The target is a bacterial winged helix DNA-binding domain-containing protein: MDPIKEIGQVDRLIHEPARLAITAVLSACESADFAFLLHSTSLSKGNLSAHLSKLETGGYVSIRKSFKGKYPHTTCALTTTGRRAFERYQRQQMALARHLGSDRRE

The starting design is a 92-residue minibinder: PSIEEEIEEIAEEGYRKQEVDIERVERLAERILREGSLVDLAKGYAEFQKLLEILAEKIRAGTATEEEKEKAKRVFELAMELYEEIKEVIAQ

The predicted pose of the binder on its target:
Amino acid sequence: MDPIKEIGQVDRLIHEPARLAITAVLSACESADFAFLLHSTSLSKGNLSAHLSKLETGGYVSIRKSFKGKYPHTTCALTTTGRRAFERYQRQQMALARHLGSDRRE
Amino acid sequence: PSIEEEIEEIAEEGYRKQEVDIERVERLAERILREGSLVDLAKGYAEFQKLLEILAEKIRAGTATEEEKEKAKRVFELAMELYEEIKEVIAQ
């Protein structure tokens, strides 16, 4: 309906630089372990952990804790809700571009 | 300067000035696509979306110039180019 009004309703869980980077990477994966996310986002261990926790609380990420041999192993994936939320975020950004394209009368 | 440093500088300058230096953003995107790691792609994508929000706020407030509207379109396009490359790199 109104793409300018839609921009004002941006998803604050996703629209944070660290969480946006995390969700973008996870959107391209079936799942990713914690070490991969550390490498691909350049976040500190504490910051990554805190952001993943916020995403999990919001229902956007599932976190599975298991063991590879004797070592703890943490695996993350976007939930169906999280994937839909990220896709909605991208559609909102695309709607902004379409609005500006519609207004680009020379 | 490193790609990471330039990403941080562009983001900091954009937020401080409430402006987007589109020529610098375009050069950075080109550099990231040419030689950037997955870290650079992901961080660049996220920071470009943050720069877009600066322009989007002006659009919502009705204070955006036509030039700023064109910049918003261009920043979105560059962010999506980085996102497509993120998908390509991960698919490897």
């Amino acid at each position: 309906m109104d793409p300018i009004k839609e921009i004002g309703q941006v998803d604050r869980l996703i629209h944070e630089p660290a969480r946006l980077a995390i969700t973008a990477v996870l959107s391209a994966c079936e799942s990713a372990d914690f070490a991969f996310l550390l490498h691909s986002t350049s976040l500190s261990k504490g910051n990554l952990s805190a952001h993943l926790s916020k995403l999990e609380t919001g229902g956007y990420v599932s976190i599975r804790k298991s063991f590879k041999g004797k070592y703890p192993h943490t695996t993350c994936a976007l939930t169906t809700t999280g994937r839909r939320a990220f896709e909605r975020y991208q559609r909102q950004q695309m709607a902004l571009a379409r609005h500006l394209g519609s207004d680009r009368r020379e | 300067p490193s790609i990471e440093e330039e990403i941080e500088e562009i983001a900091e300058e954009g937020y401080r000035k409430q402006e987007v230096d589109i020529e610098r953003v375009e050069r950075l995107a080109e550099r990231i696509l040419r030689e950037g790691s997955l870290v650079d792609l992901a961080k660049g994508y996220a920071e470009f979306q943050k720069l877009l929000e600066i322009l989007a706020e002006k659009i919502r407030a009705g204070t955006a110039t036509e030039e700023e509207k064109e910049k918003a379109k261009r920043v979105f396009e560059l962010a999506m180019e980085l996102y497509e490359e993120i998908k390509e790199v991960i698919a490897q």

The site is mostly helical, and the binder meets it chiefly with helices 3 and 4. In the middle lie the target's Pro17, Leu20, Ala21 and Ala24, beside its Phe86, Tyr89, Gln90 and Gln93. One flank of the site holds Phe36, Ser40 and Ser42, and the other holds Ile4, Gly8 and Leu100. All structures and binding outcomes here are computed, not measured.

## Step 1: K87M

Problem: Is K87M, in the binder's helix 4, predicted to be beneficial, detrimental or neutral?

Solution: Strongly detrimental compared with the start. Lys87 only grazes the target's Ala28, yet with uncharged methionine there the binder cannot be placed reliably. So slight a contact does not explain the loss.

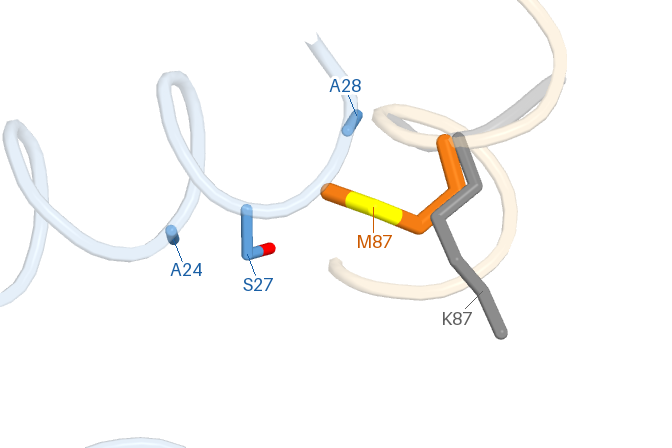
K87M near target Ala24, Ser27 and Ala28, with the old side chain gray, the new one orange and target residues blue. Only one of the repeated predictions is pictured each time, with dashes for its possible hydrogen bonds; a bond that most other predictions lack is treated as absent in the text.

## Step 2: A46M

Problem: Does A46M, in helix 3, hurt or help predicted binding?

Solution: It hurts. Ala46 nestles against the target's Pro17, Leu20 and Ala21. Methionine gives up Ala21 and reaches the target's His15 and Glu16, while the binder shifts and its Glu4 loses a hydrogen bond to target Ser42. The longer side chain probably needs more room than this spot offers.

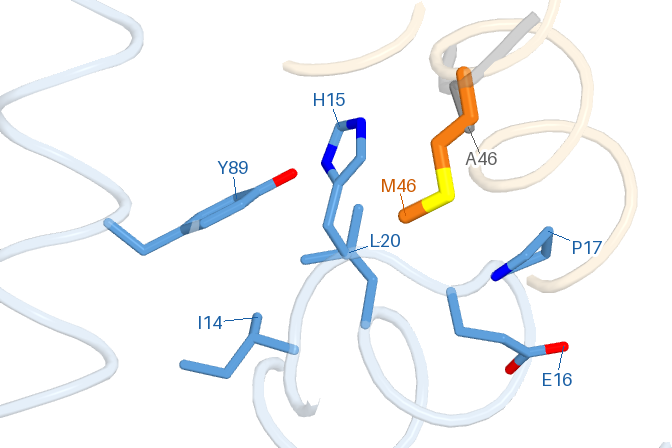
A46M with target His15, Glu16, Pro17 and Leu20, the old binder laid onto the new pose.

## Step 3: A46L

Problem: Plainly, should we expect A46L to help or harm binding?

Solution: To harm it, badly. Alanine's fit against target Pro17, Leu20 and Ala21 gives way to an uncertain placement. Leucine matches the nonpolar chemistry, but its branched side chain seems too bulky.

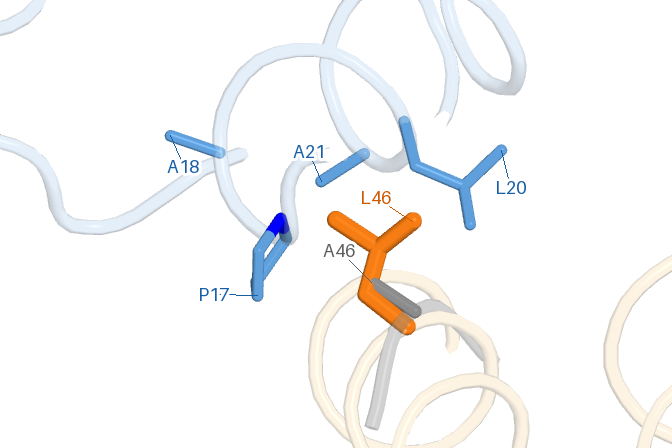
A46L laid onto the earlier pose, with target Pro17, Leu20 and Ala21.

## Step 4: A46F

Problem: Which label fits the prediction for A46F: beneficial, detrimental or neutral?

Solution: Detrimental, by a wide margin. A rigid ring replaces the methyl group facing target Pro17, Leu20 and Ala21, and no dependable complex emerges. Crowding is again the likely cause.

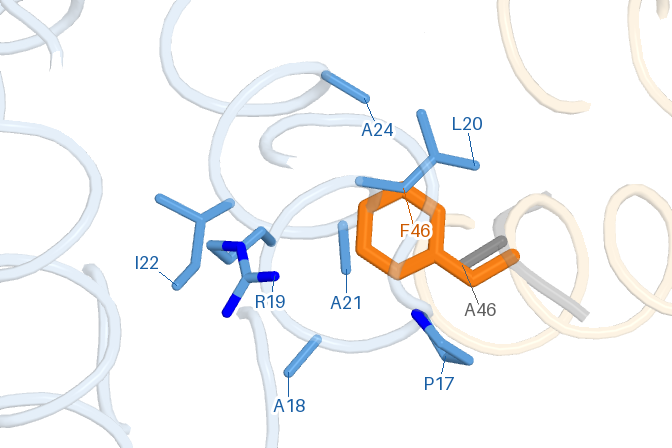
A46F laid onto the earlier pose, with target Pro17, Leu20, Ala21 and Ala24.

## Step 5: Y45S+M80W

Problem: Does Y45S+M80W hurt or help modelled binding?

Solution: It hurts greatly, leaving the binder's position unresolved. Tyr45 in helix 3 lies against target Leu20, Ala24 and Phe86 and hydrogen bonds to Gln90, which Met80 in helix 4 just brushes. Serine may leave a hollow and tryptophan may crowd its surroundings, but we cannot separate their effects.

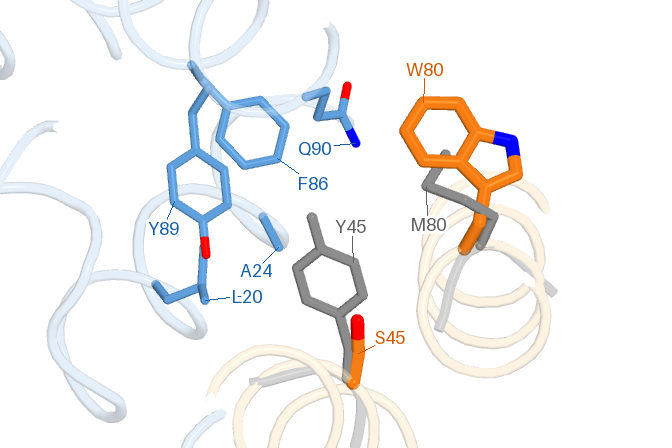
Y45S+M80W laid onto the earlier pose, with target Leu20, Ala24, Phe86 and Gln90.

## Step 6: V39N+A46R

Problem: Put simply, does V39N+A46R, both in helix 3, help or harm predicted binding?

Solution: It harms it severely, with no trustworthy pose. Val39 touches target Ser40 and Ser42, and asparagine makes that position polar. Arginine brings length and charge to Ala46's nonpolar niche. That fits the crowding idea, although either swap could contribute.

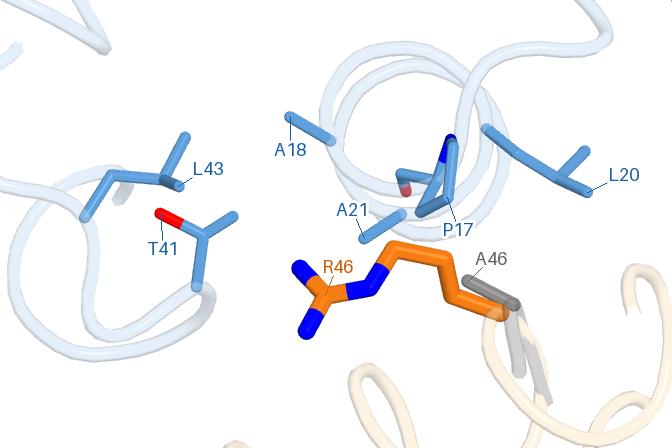
A46R laid onto the earlier pose, with target Pro17, Leu20, Ala21 and Thr41.

## Step 7: Y83D

Problem: Is the computed effect of Y83D beneficial, detrimental or neutral?

Solution: Highly detrimental. From helix 4, Tyr83 rests on target Ala24, Phe86 and Gln90 and hydrogen bonds to Ser27. With aspartate, the binder finds no clear seat. A short, charged side chain presumably can neither cover that surface nor reach as far as the tyrosine hydroxyl.

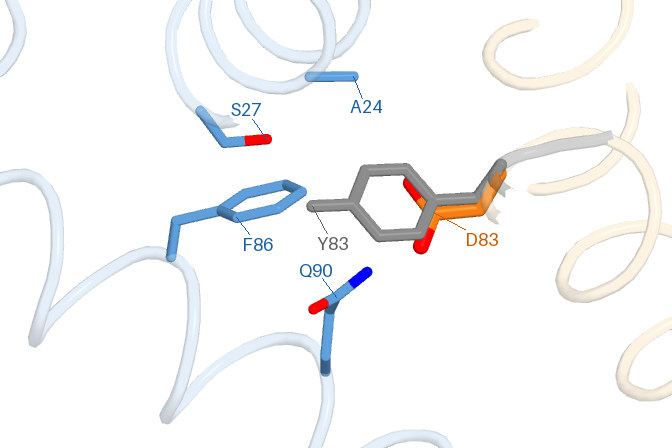
Y83D laid onto the earlier pose, with target Ala24, Ser27, Phe86 and Gln90.

## Step 8: A42E

Problem: Would you expect A42E to hurt or help binding?

Solution: It hurts the prediction sharply. Ala42 in helix 3 lightly meets target Ala21, Val25 and Ser40, whereas the glutamate variant has no reliable placement. A larger, charged group may be hard to fit and keep hydrated there.

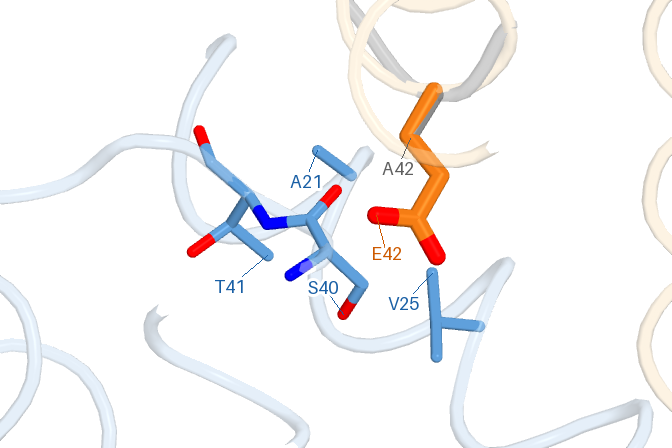
A42E laid onto the earlier pose, with target Ala21, Val25 and Ser40.

## Step 9: R60S

Problem: In plain terms, does R60S help or harm modelled binding?

Solution: It does great harm, and the pose becomes uncertain. Arg60 in helix 3 lies along target Ile4, Ile7 and Gly8. These partners are uncharged, which suggests that arginine supplies reach and packing surface that serine lacks.

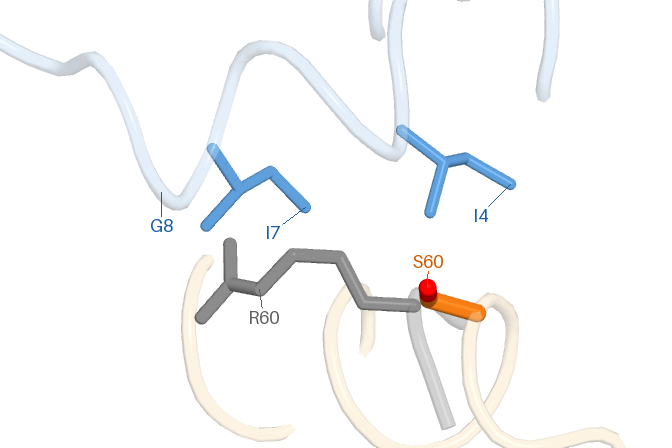
R60S with target Ile4, Ile7 and Gly8.

## Step 10: L38Q

Problem: How would you label L38Q, in helix 3: beneficial, detrimental or neutral?

Solution: Beneficial in the prediction, so it replaces the start as the best design so far. Leu38 leans on target Phe36 and Ser40, while glutamine only skims Phe36. The binder shifts: its Val39 leaves target Ser40 and Ser42 for Phe36, its Ala42 settles against target Val25 and Phe36, and its Glu4 loses the hydrogen bond to Ser42. A polar residue may suit this edge, though the mixed gains and losses offer no clear explanation.

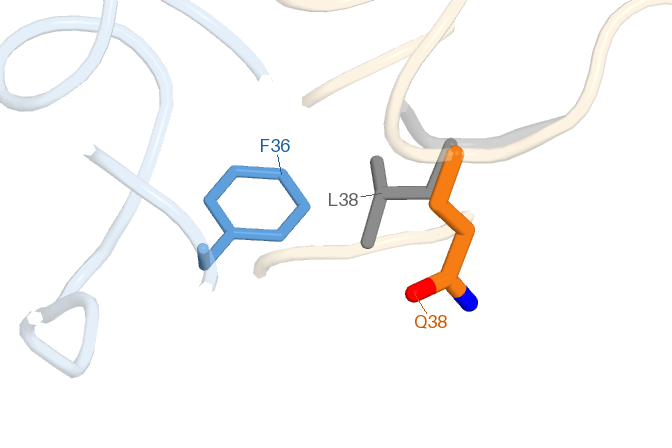
L38Q with target Phe36, the old binder laid onto the new pose.

## Step 11: A42Y+A46F

Problem: With L38Q carried forward, does A42Y+A46F hurt or help predicted binding?

Solution: It hurts heavily. In the best design so far, Ala42 meets target Val25 and Phe36, and Ala46 meets target Ala21. With rings at both positions, no convincing complex forms, probably because helix 3 cannot get close. A46F fares badly alone in the starting design, so tyrosine's share is unknown.

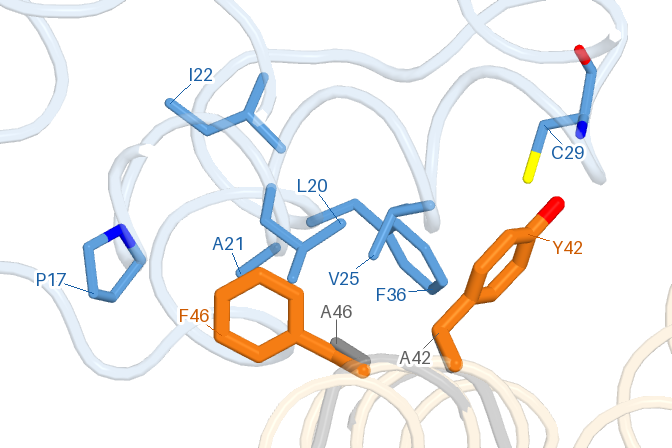
A42Y+A46F laid onto the earlier pose, with target Pro17, Ala21, Val25 and Phe36.

## Step 12: L52Y

Problem: Does L52Y, in helix 3, help or harm computed binding?

Solution: It harms it greatly. Leu52 sits against target Gln93, whereas tyrosine makes only glancing contact with Gln93, Leu96 and Ala97. The binder's Phe76 and Tyr83 gain contacts, but its Ala42 loses target Val25 and Phe36, and its Lys43 loses target Ser40. The ring may disturb how helix 3 lies.

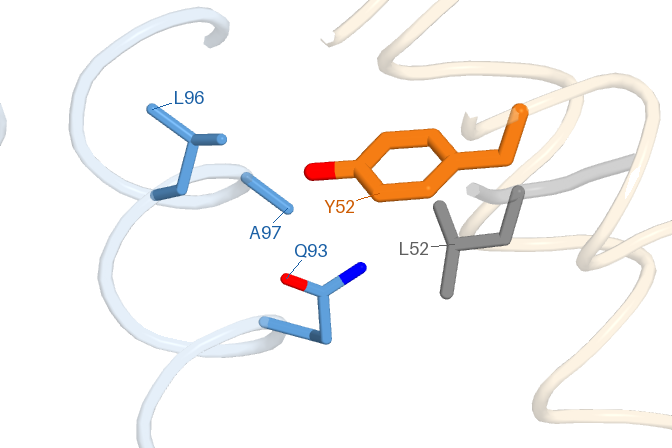
L52Y with target Gln93, Leu96 and Ala97.

## Step 13: E70I

Problem: Beneficial, detrimental or neutral: what is predicted for E70I?

Solution: Very detrimental. Glu70 in helix 4 just reaches target Leu100, and isoleucine holds no lasting contact at all. The binder shifts, gaining contacts with target Ser40, Leu96 and Gly101 while its Val39 and Ala42 leave target Phe36. A nearby leucine evidently does not guarantee hydrophobic packing, but the size of the loss is unexplained.

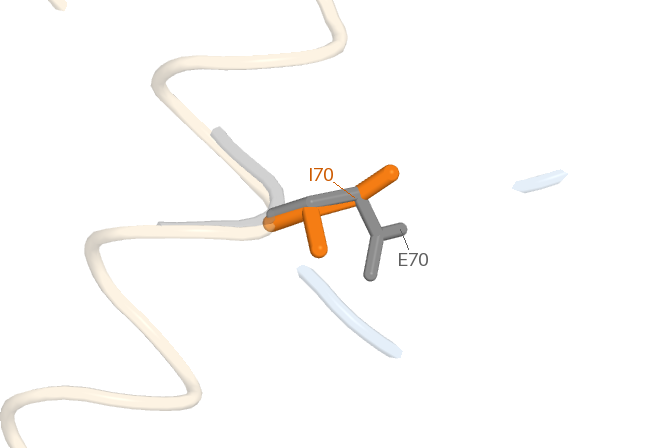
E70I, the old binder laid onto the new pose, with no target residue close enough to draw.

## Step 14: K43R+K69L

Problem: Is K43R+K69L expected to hurt or help binding?

Solution: To hurt it severely, with no settled pose. Lys43 in helix 3 touches target Ser40 and hydrogen bonds to Ser42, and Lys69 in helix 4 rests on target Leu100. Arginine keeps the charge but changes the bonding geometry, while leucine gives up charge and reach. Either could be responsible.

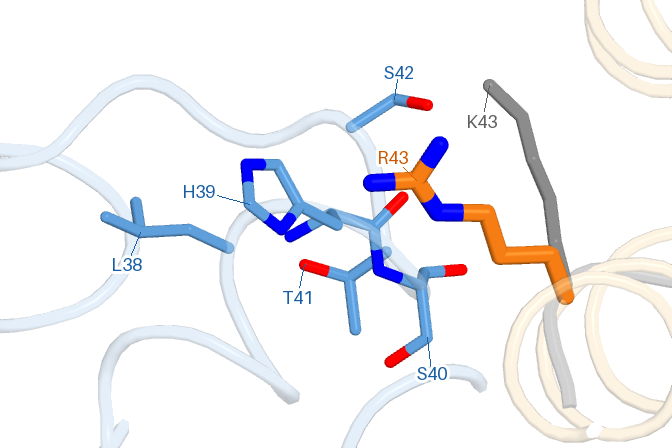
K43R laid onto the earlier pose, with target Ser40, Thr41 and Ser42.

## Step 15: A56Q+I90K

Problem: Plainly, does A56Q+I90K help or harm predicted binding?

Solution: It harms it badly, and the binder's placement is left in doubt. Ala56 in helix 3 grazes target Leu96, and Ile90 in helix 4 presses against target Phe36. Both swaps put longer, polar side chains beside nonpolar partners, a plausible mismatch that we cannot assign to either alone.

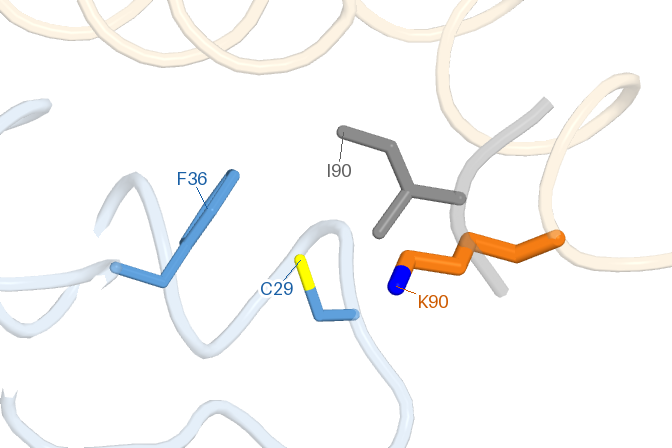
I90K laid onto the earlier pose, with target Cys29 and Phe36.

## Step 16: V39A

Problem: Which label does V39A, in helix 3, earn: beneficial, detrimental or neutral?

Solution: Strongly beneficial as modelled, so it joins L38Q in the best design so far. Val39 contacts target Phe36 and His39, while alanine sits against Thr41 and Ser42. As the binder shifts, its Tyr45 gains target Leu20 and Phe86 and its Ala46 gains target Pro17, although its Ala42 and Lys43 give up contacts. Trimming the side chain probably lets helix 3 settle onto the nonpolar middle of the site.

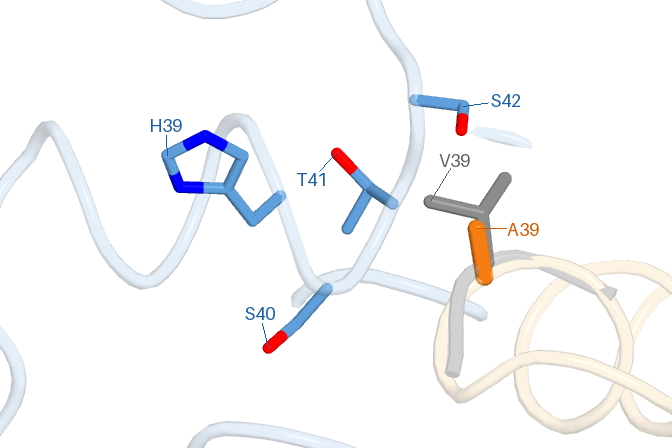
V39A with target His39, Ser40, Thr41 and Ser42, the old binder laid onto the new pose.

## Step 17: Q49M+K50M

Problem: Does Q49M+K50M, both in helix 3, hurt or help computed binding?

Solution: It helps, and both swaps are carried forward. Met49 keeps glutamine's contacts with target Leu20 and Tyr89 and trades a hydrogen bond to Gln93 for packing against it. Lys50 touches only target Pro17, whereas Met50 also reaches His15, Glu16 and Leu20. Flexible, nonpolar chains seem to cover this patch better, but the credit belongs to the pair.

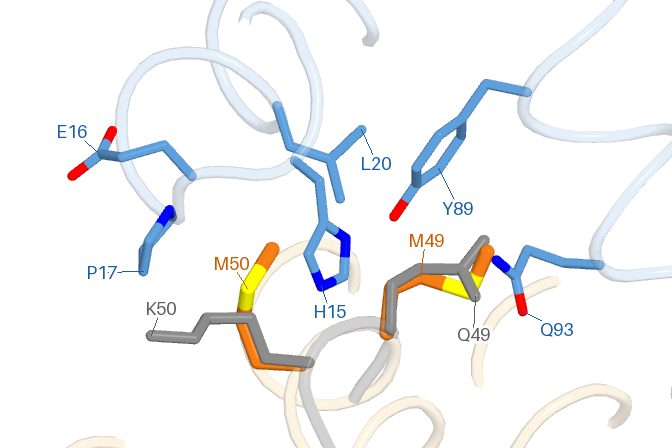
Q49M+K50M with target His15, Glu16, Pro17, Leu20, Tyr89 and Gln93.

## Step 18: Y45R+I59M

Problem: Simply put, does Y45R+I59M, both in helix 3, help or harm modelled binding?

Solution: It harms it greatly, leaving no dependable pose. Tyr45 covers target Leu20, Ala24 and Phe86 and hydrogen bonds to Gln90, while Ile59 meets target Leu100. Burying arginine's charge in place of the ring is a likely cost, but methionine's different shape may matter too.

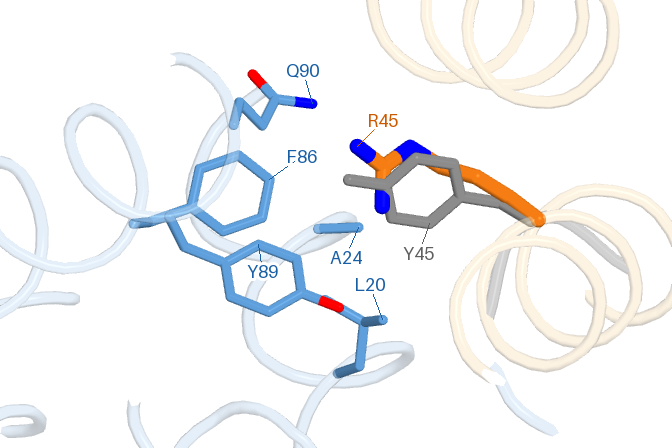
Y45R laid onto the earlier pose, with target Leu20, Ala24, Phe86 and Gln90.

## What this target wants

The best design overall carries L38Q+V39A+Q49M+K50M: PSIEEEIEEIAEEGYRKQEVDIERVERLAERILREGSQADLAKGYAEFMMLLEILAEKIRAGTATEEEKEKAKRVFELAMELYEEIKEVIAQ

It ranks far above the start in predicted binding, and its interface is modelled with confidence.

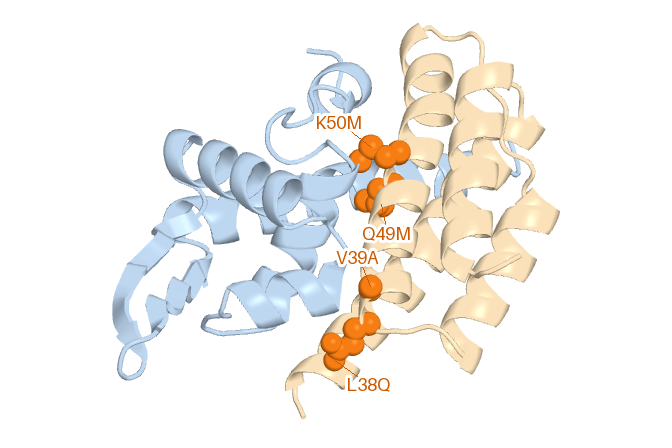
The whole final complex, with the target pale blue, the binder pale orange and side chains that differ from the start as orange spheres.

The predictions favor a binder whose helix 3 lies close to the target, with alanine at positions 39, 42 and 46. The evidence is fullest at 46, opposite target Pro17, Leu20 and Ala21, where every larger residue tried fares worse. They also favor polar glutamine at binder position 38 and methionines together at 49 and 50, around target Leu20.

The binder's Tyr45 and Tyr83 appear to anchor the middle, each pairing a ring against target Ala24 and Phe86 with a hydrogen bond, though only Tyr83 is tested alone. The predictions also favor keeping the binder's Leu52 against target Gln93 and its long Arg60 near target Gly8. Binder residues Ile59, Lys69, Phe76 and Ile90 extend the contact surface, but their individual worth is untested.

The changes to avoid are added bulk or charge where helix 3 comes closest, loss of the tyrosine rings, and a ring at binder position 52. Hydrophobic swaps at the fringe also call for caution, since the predictions strongly prefer the binder's charged Glu70 and Lys87 to the nonpolar replacements tried.